# Side-chain swaps in a nanobody against a CHAP domain-containing protein

The starting design was a nanobody (VHH) modelled against a mostly helical patch on a CHAP domain-containing protein from Pseudomonadota.

Target sequence, possibly one domain of the protein: MADPINETAARIIAACESNWDAWKSDCSGFLKAVASDLGVLLQGNANAIGNYLENAADWQNLGTDKATAQMRANSGMLVVGSLNASGHGHVVVIVATDAAHVQPVGYWGRFGSVGRKNTTINYSWNNADLAQVKFYARTIF

Starting nanobody: EVQLVESGGGVVQPGGSLRLSCVASRIPISLLFVAWYRQTPGNQRDWLATIISDDLLLYADSVKGRFTVSRDNAKNTVYLQMNSLRPEDTALYYCRDLKSDYWGQGTLVTVSS

Modelled complex:
């Protein structure tokens, strides 16, 4: 049963598409650019963003709850998947989908390479790391 | 500045079909993210569907399975195909460019038995 899709979810996807060509090779840069278009300020690299989101009052900490992360994205919230790592962490934007998936659907840049757009986040992390990804959601607009 | 003009509204019986058009000018439709809305008197505009690309389409639950959005870049047009129409679909239908927030003037659809 697919979660209902809110109108604001389309604006988040539009922000991701608009920023793709410029930021597809920079995960934290991509997230910051998307967030900025949506009126949300995020700063620093992926680890710094992850540390910030964990305790930020205006973000809901969803833990590793993938189903809730997808539901919040469908409802029109800005949803971030984050995992800190030595050196560079990684962050993704979770987006709405009308299809059933085991893993959340997202957009991300990737440092030193090219990220992916509108696909499941198992392409962003190996299985062990994927189990540890934390999700955060906030309202926008 | 983009301009959008809706057309294709009319009177149709319940169960019927109708295709609305949203023609863009001054900017190629392929550069726009176009959404369809409808409005009844005294109510807010209800979101129906958005086309971001030919492969990236979003629908409100109320119309999913009955309405299909598509586009034809050569004609600079986005379409809303409405099937299995019901009296509750009677409304003024608008298209909107999400990048510029430009709204069309609307086209009236009446579904009456």
């Amino acid at each position: 049963m697919a979660d209902p899709i809110n109108e604001t979810a389309a604006r988040i996807i539009a922000a991701c598409e608009s920023n793709w060509d410029a930021w597809k090779s920079d995960c934290s840069g991509f997230l910051k650019a998307v967030a900025s278009d949506l009126g949300v300020l995020l700063q620093g690299n992926a680890n710094a963003i992850g540390n910030y989101l964990e305790n930020a009052a205006d973000w809901q900490n969803l833990g590793t709850d993938k189903a809730t992360a997808q539901m919040r994205a469908n409802s029109g919230m800005l949803v971030v998947g984050s995992l800190n790592a030595s050196g560079h962490g990684h962050v993704v934007v979770i987006v709405a989908t009308d299809a059933a998936h085991v893993q959340p659907v997202g957009y991300w840049g990737r440092f030193g390479s090219v990220g992916r757009k509108n696909t499941t986040i198992n392409y962003s992390w190996n299985n062990a790391d994927l189990a540890q990804v934390k999700f955060y959601a906030r309202t926008i607009f | 500045e983009v301009q959008l003009v809706e057309s294709g509204g009319g009177v149709v019986q319940p169960g019927g079909s109708l295709r609305l058009s949203c023609v863009a000018s001054r900017i190629p439709i392929s550069l726009l993210f176009v959404a369809w809305y409808r409005q009844t008197p005294g109510n807010q505009r209800d979101w129906l569907a958005t086309i971001i690309s030919d492969d990236l389409l979003l629908y409100a639950d109320s119309v999913k399975g009955r309405f299909t959005v598509s586009r034809d870049n050569a004609k600079n047009t986005v379409y809303l195909q409405m099937n299995s129409l019901r009296p509750e679909d009677t409304a003024l239908y608008y298209c909107r460019d999400l990048k510029s927030d430009y709204w069309g003037q609307g086209t009236l659809v009446t579904v009456s038995s």

The structures were computed rather than measured, so every effect on binding described here is a prediction. Numbering runs sequentially along each chain and follows no antibody scheme.

The nanobody's CDR1 placed Phe33 on target Ala14. In CDR2, Thr50, Ile52, Leu56 and Leu58 together covered target Ala10, Ile13 and Glu17. In CDR3, Asp101 formed a salt bridge with target Arg11, while Arg96 paired with target Glu7 and sat near the like charge of Arg11.

The framework also took part. Tyr37 hydrogen-bonded to target Glu7, Trp47 lay against target Ile5 and Glu7, Asp61 touched target Pro4, and Lys64 formed a salt bridge with target Asp98.

Each swap below was made in the nanobody and compared with the parent sequence, meaning the best design up to that point.

## Leucine 56 to tyrosine

With leucine 56 changed to tyrosine, the design scored far below the parent sequence. Leucine had rested against target Ile13 and Glu17, whereas the variant could not be placed reliably. A larger, more polar side chain may have fitted this spot poorly.

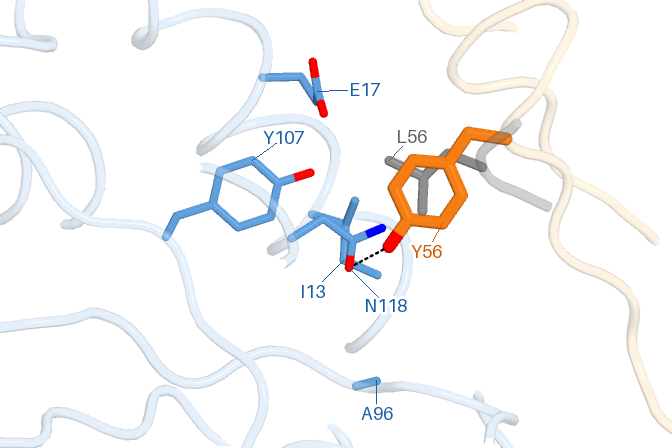
Leucine 56 to tyrosine, with the old side chain gray, the new one orange, and target residues including Ile13, Glu17 and Asn118 blue. These views use one predicted model apiece and draw its polar contacts as dashes; the text counts only contacts that most of the models share.

## Phenylalanine 33 to glycine

Swapping phenylalanine 33 to glycine was heavily disfavored by the calculation. The ring had covered target Ala14, and without it no dependable binding arrangement emerged. Glycine has no side chain, so it probably left that small nonpolar surface uncovered.

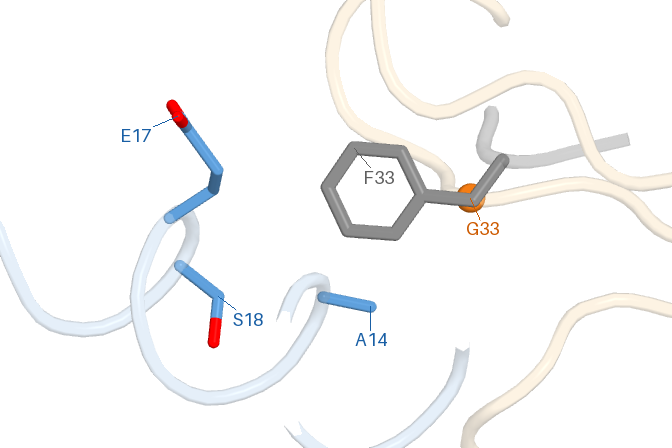
Phenylalanine 33 to glycine, beside target Ala14, Glu17 and Ser18.

## Tyrosine 59 to glutamate and lysine 99 to arginine

Changing tyrosine 59 to glutamate and lysine 99 to arginine left the design about level with the parent sequence, which was retained. In CDR2, Glu59 grazed target Ile5 where tyrosine had made no lasting contact. In CDR3, arginine only brushed target Ser18, as lysine had. Binder Leu58 gained contact with target Ile5 and binder Leu98 with target Arg11, but binder Lys64 lost its salt bridge.

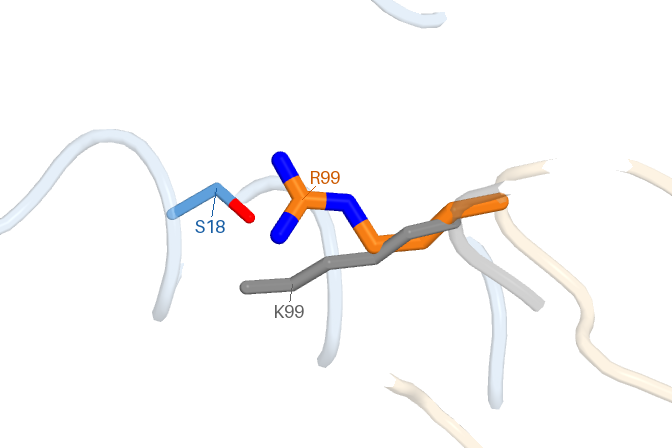
Lysine 99 to arginine, near target Ser18.

## Tyrosine 59 to leucine

Tyrosine 59 to leucine made no appreciable difference to the modelled interaction and was not kept. Neither side chain engaged the target steadily, which probably explains the tolerance. Binder Leu98 reached target Arg11, while binder Leu56 left target Glu17 and binder Lys64 lost its salt bridge.

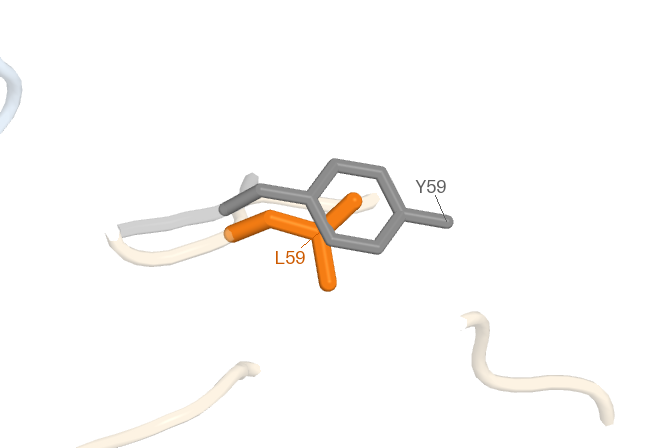
Tyrosine 59 to leucine, with no target residue near enough to draw.

## Leucine 31 to arginine

The calculation was essentially indifferent to swapping leucine 31 to arginine, so leucine stayed. This CDR1 position had no persistent target contact before or after, and the added charge apparently found no partner.

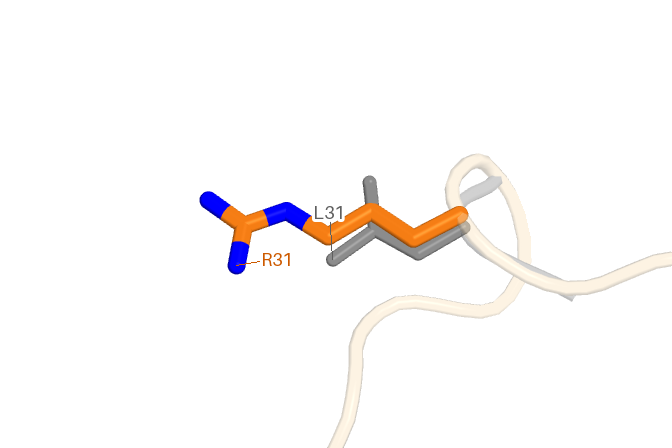
Leucine 31 to arginine, with no target residue in drawing range.

## Arginine 96 to isoleucine

The modelled interaction got weaker on changing arginine 96 to isoleucine. The shorter, neutral residue made no stable contact, removing both the salt bridge to target Glu7 and the like-charge approach to target Arg11. Binder Phe33 picked up target Glu17, but the lost bridge seems to have mattered more.

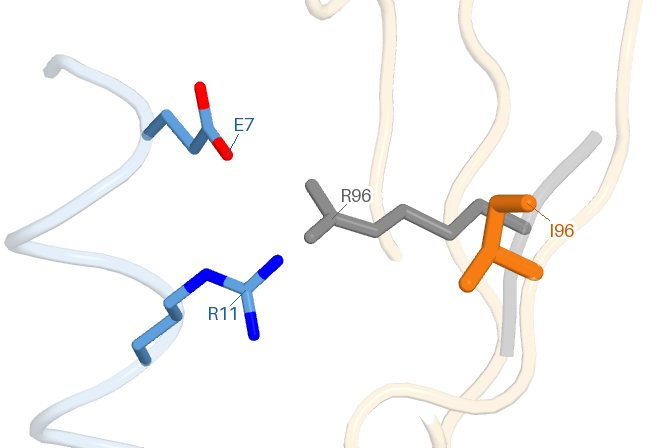
Arginine 96 to isoleucine, with target Glu7 and Arg11.

## Leucine 58 to arginine

Leucine 58 to arginine put the design far below the parent sequence. Leucine had sat on target Ala10 and Ile13, and the variant had no trustworthy placement. Pressing a charged group against those nonpolar residues was probably costly.

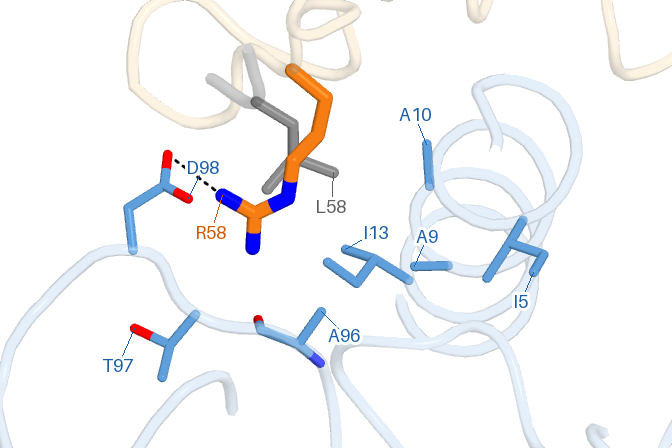
Leucine 58 to arginine, among target residues including Ile5, Ala10 and Ile13.

## Isoleucine 52 to arginine

The modelled interface deteriorated sharply with the swap of isoleucine 52 to arginine. Contacts with target Ile13 and Glu17 gave way to an uncertain complex. Although arginine can pair with glutamate, this site appeared to suit a compact hydrophobic residue.

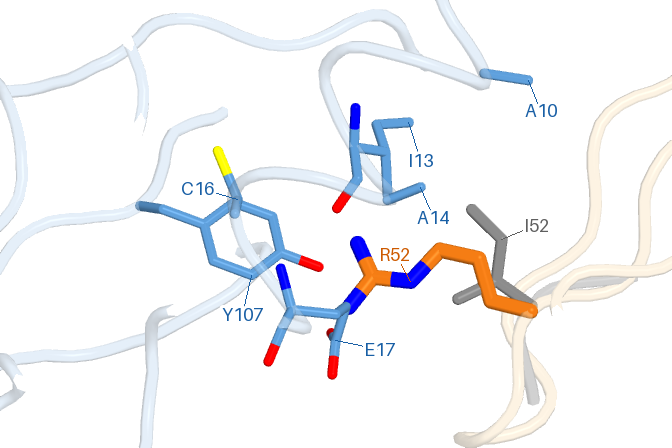
Isoleucine 52 to arginine, overlaid on the earlier design's pose near target Ile13, Ala14 and Glu17.

## Leucine 58 to tyrosine

Leucine 58 to tyrosine scored about the same as the parent sequence and was not carried forward. The ring kept target Ala10 and Ile13 covered and reached Ile5, suggesting that it could supply the nonpolar surface leucine had offered. Binder Phe33 gained target Glu17, while binder Leu56 and Asp61 lost target Ile13 and Pro4, respectively.

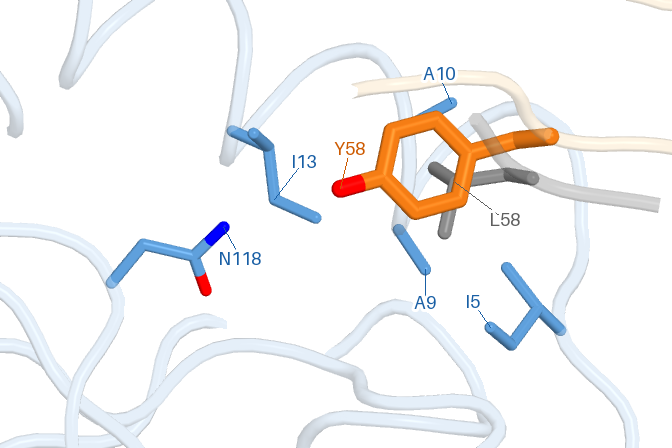
Leucine 58 to tyrosine, with target residues including Ile5, Ala10 and Ile13.

## Threonine 50 to tryptophan and isoleucine 52 to methionine

Together, threonine 50 to tryptophan and isoleucine 52 to methionine were strongly disfavored. The original pair had covered target Ala10, Ile13 and Glu17, but the new design found no convincing orientation. Tryptophan's bulk may have crowded the helix, though neither swap was tested alone.

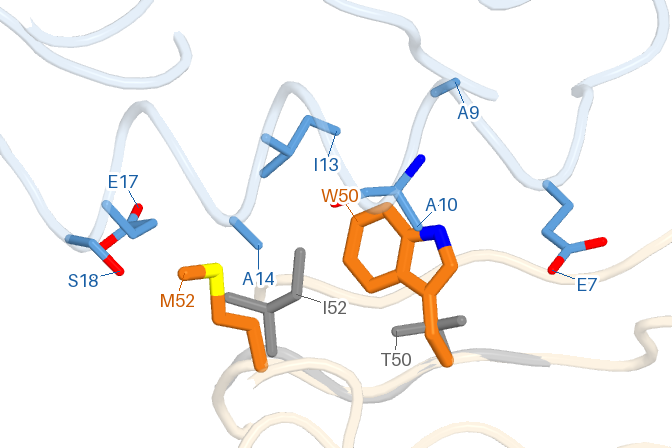
Threonine 50 to tryptophan and isoleucine 52 to methionine, overlaid on the earlier design's pose near target Ala10, Ile13 and Glu17.

## Serine 53 to threonine

Swapping serine 53 to threonine made the modelled interaction stronger, and this design became the parent sequence. Serine had made no consistent contact from its place in CDR2, while threonine just reached target Glu17. The extra methyl group may have helped, but so faint a contact explains little.

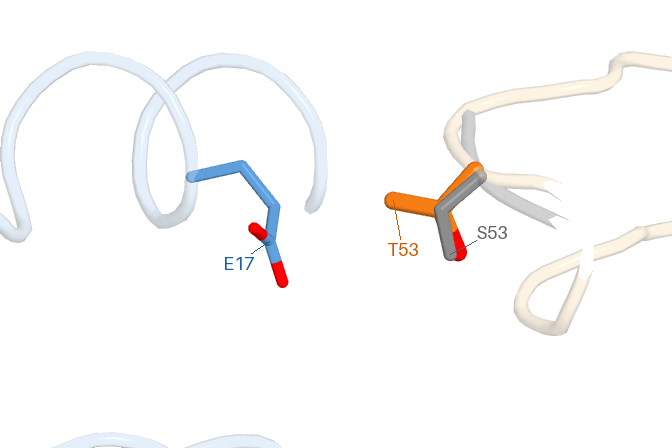
Serine 53 to threonine, beside target Glu17.

## Leucine 58 to proline

Leucine 58 to proline scored far below the new parent sequence. Proline touched target Ile5 and Ala10 but lacked leucine's contact with Ile13. Binder Thr50 also lost target Ala10, although binder Phe33 gained target Ser18. Proline was probably too short to cover the hydrophobic patch and may have strained the backbone.

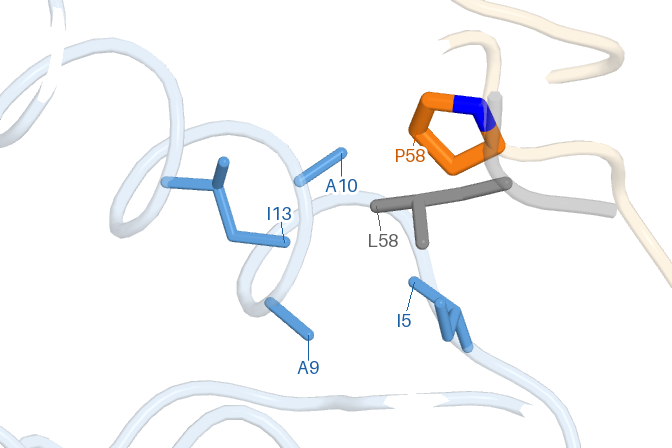
Leucine 58 to proline, with target Ile5, Ala9, Ala10 and Ile13.

## Phenylalanine 33 to aspartate and tyrosine 59 to aspartate

The modelled interface deteriorated greatly when phenylalanine 33 to aspartate was combined with tyrosine 59 to aspartate. Phe33 had covered target Ala14 and Tyr59 had skimmed target Ile5, but the variant could not be positioned with confidence. Earlier designs point to the loss of Phe33 as the likelier cause, although this pair cannot separate the effects.

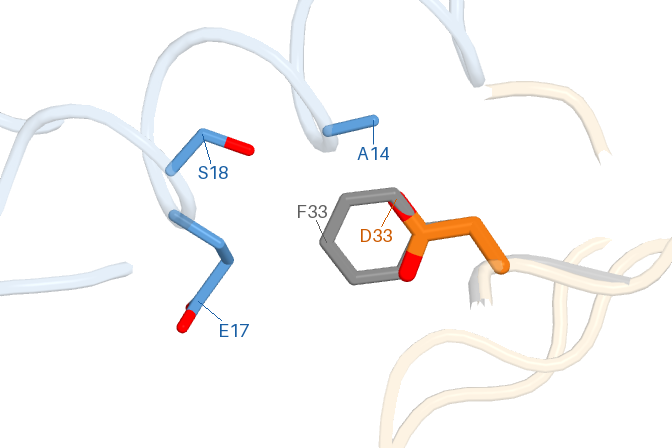
Phenylalanine 33 to aspartate, overlaid on the earlier design's pose with target Ala14, Glu17 and Ser18.

## Phenylalanine 33 to methionine

Phenylalanine 33 to methionine made the modelled interaction much weaker. Methionine retained the contact with target Ala14 and also met Glu17, so the contacts alone do not explain the drop. A flat, rigid ring may have suited this surface better than a flexible chain.

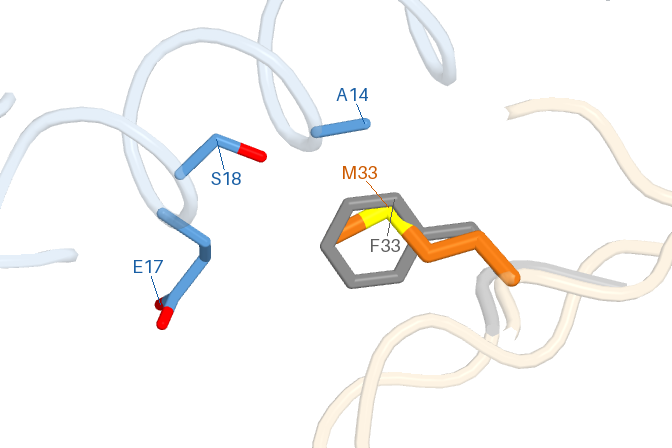
Phenylalanine 33 to methionine, beside target Ala14, Glu17 and Ser18.

## Leucine 98 to isoleucine and aspartate 101 to proline

The modelled interface improved with leucine 98 to isoleucine and aspartate 101 to proline, and both CDR3 swaps were carried forward. Isoleucine lay against target Arg11 as leucine had. Proline gave up the salt bridge to that arginine and made no steady contact, while binder Arg96 was no longer close to its like charge. Reduced repulsion or a changed loop shape may have helped, but neither swap can be credited separately.

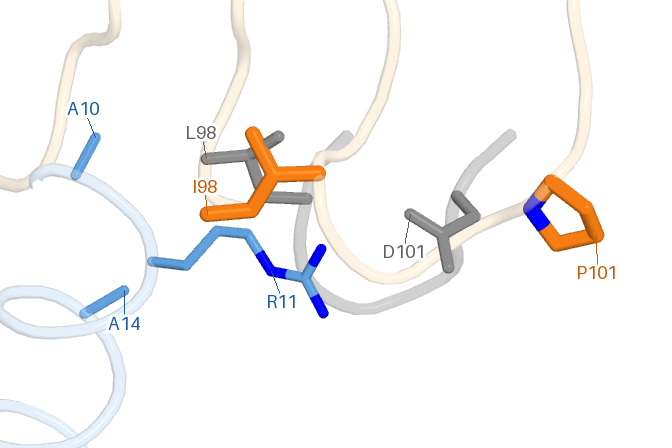
Leucine 98 to isoleucine and aspartate 101 to proline, with target Ala10, Arg11 and Ala14.

## Threonine 53 to leucine

Threonine 53 to leucine roughly tied with the parent sequence, so threonine remained. Both residues only grazed target Glu17, although binder Leu56 gained contact with that glutamate. The position appeared peripheral enough to accept a larger side chain.

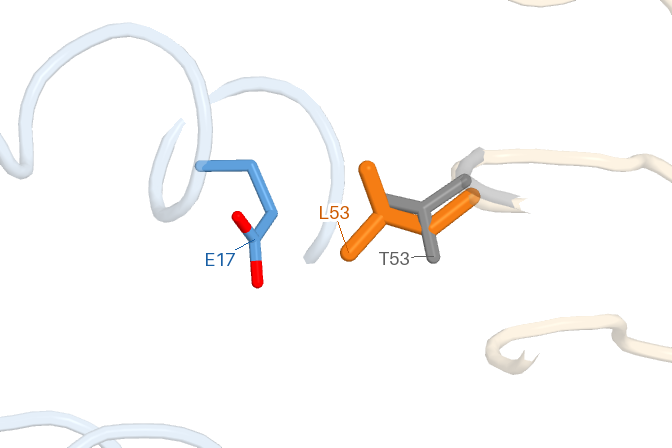
Threonine 53 to leucine, beside target Glu17.

## Valine 34 to proline

The calculation favored valine 34 to proline, which joined the parent sequence. Neither residue held a target contact, so the effect was probably indirect, perhaps through the CDR1 backbone. Binder Phe33, Trp47 and Ile98 gained contacts with target Ser18, Ala10 and Glu7, respectively. Meanwhile, binder Thr50, Leu56 and Leu58 lost theirs with target Ala10, Ile13 and Ile5.

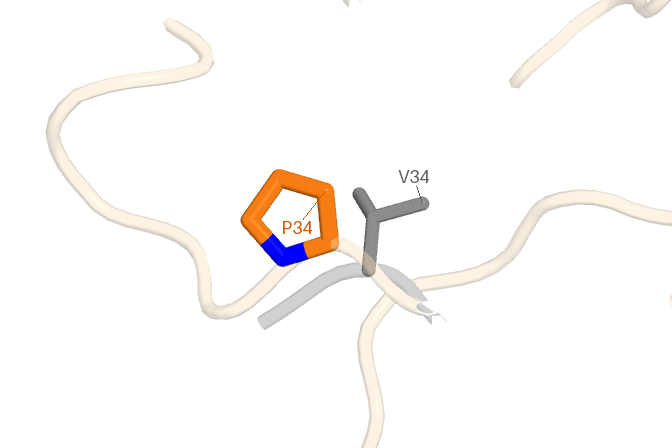
Valine 34 to proline, with no target residue close enough to show.

## Leucine 56 to lysine

Leucine 56 to lysine scored below the parent sequence and was dropped. Leucine by then rested on target Asn118. Lysine touched target Ile13 and Asn118 and hydrogen-bonded to Asn118 and the backbone of target Ala96, while binder Lys99 stopped lying against target Arg11. The new bonds may not have repaid the cost of confining a longer, charged side chain and stripping away its water.

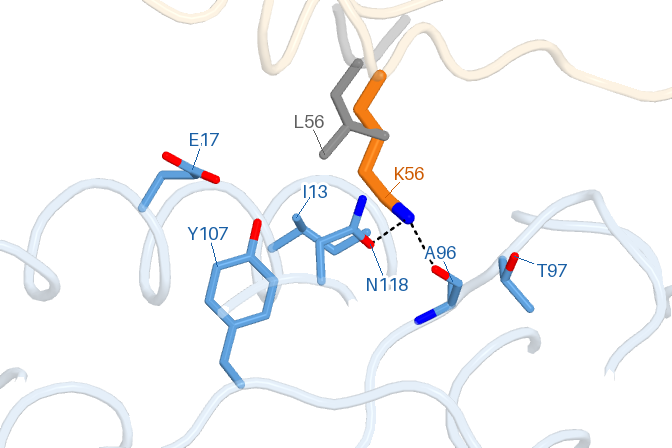
Leucine 56 to lysine, with target residues including Ile13, Ala96 and Asn118.

## The final design and what this target wants

The best design combined valine 34 to proline, serine 53 to threonine, leucine 98 to isoleucine and aspartate 101 to proline. It scored far above the start, and its interface was predicted with confidence.

Final nanobody: EVQLVESGGGVVQPGGSLRLSCVASRIPISLLFPAWYRQTPGNQRDWLATIITDDLLLYADSVKGRFTVSRDNAKNTVYLQMNSLRPEDTALYYCRDIKSPYWGQGTLVTVSS

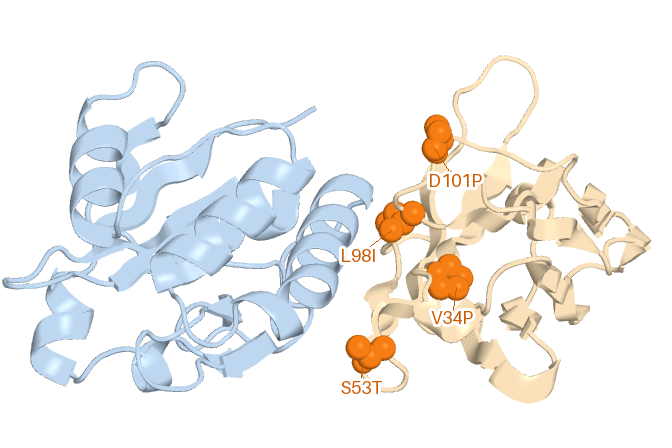
The whole final complex, with the target pale blue, the binder pale orange and the side chains that differ from the start as orange spheres.

The predictions favored nonpolar cover for the target's helix: an aromatic Phe33 over target Ala14, Glu17 and Ser18, a compact Ile52 against target Ile13, Ala14 and Glu17, and leucine or tyrosine at binder position 58 over target Ala10 and Ile13. Binder Trp47 and Ile98 extended that cover around target Glu7 and Ala10, and leucine was the best residue tried at binder position 56.

Polar contacts surrounded this patch. Target Glu7 took a hydrogen bond from binder Tyr37 and a salt bridge from binder Arg96, which appeared worth preserving. Binder Lys64 paired with target Asp98, and binder Lys99 bonded to target Ser18 and Asp37 despite lying near target Arg11.

The predictions disfavored removing the ring at binder position 33, placing positive charge at 52, 56 or 58, and introducing tyrosine at 56, proline at 58, or tryptophan at 50 together with methionine at 52. They favored keeping the central hydrophobic residues and adjusting their neighbors and CDR3.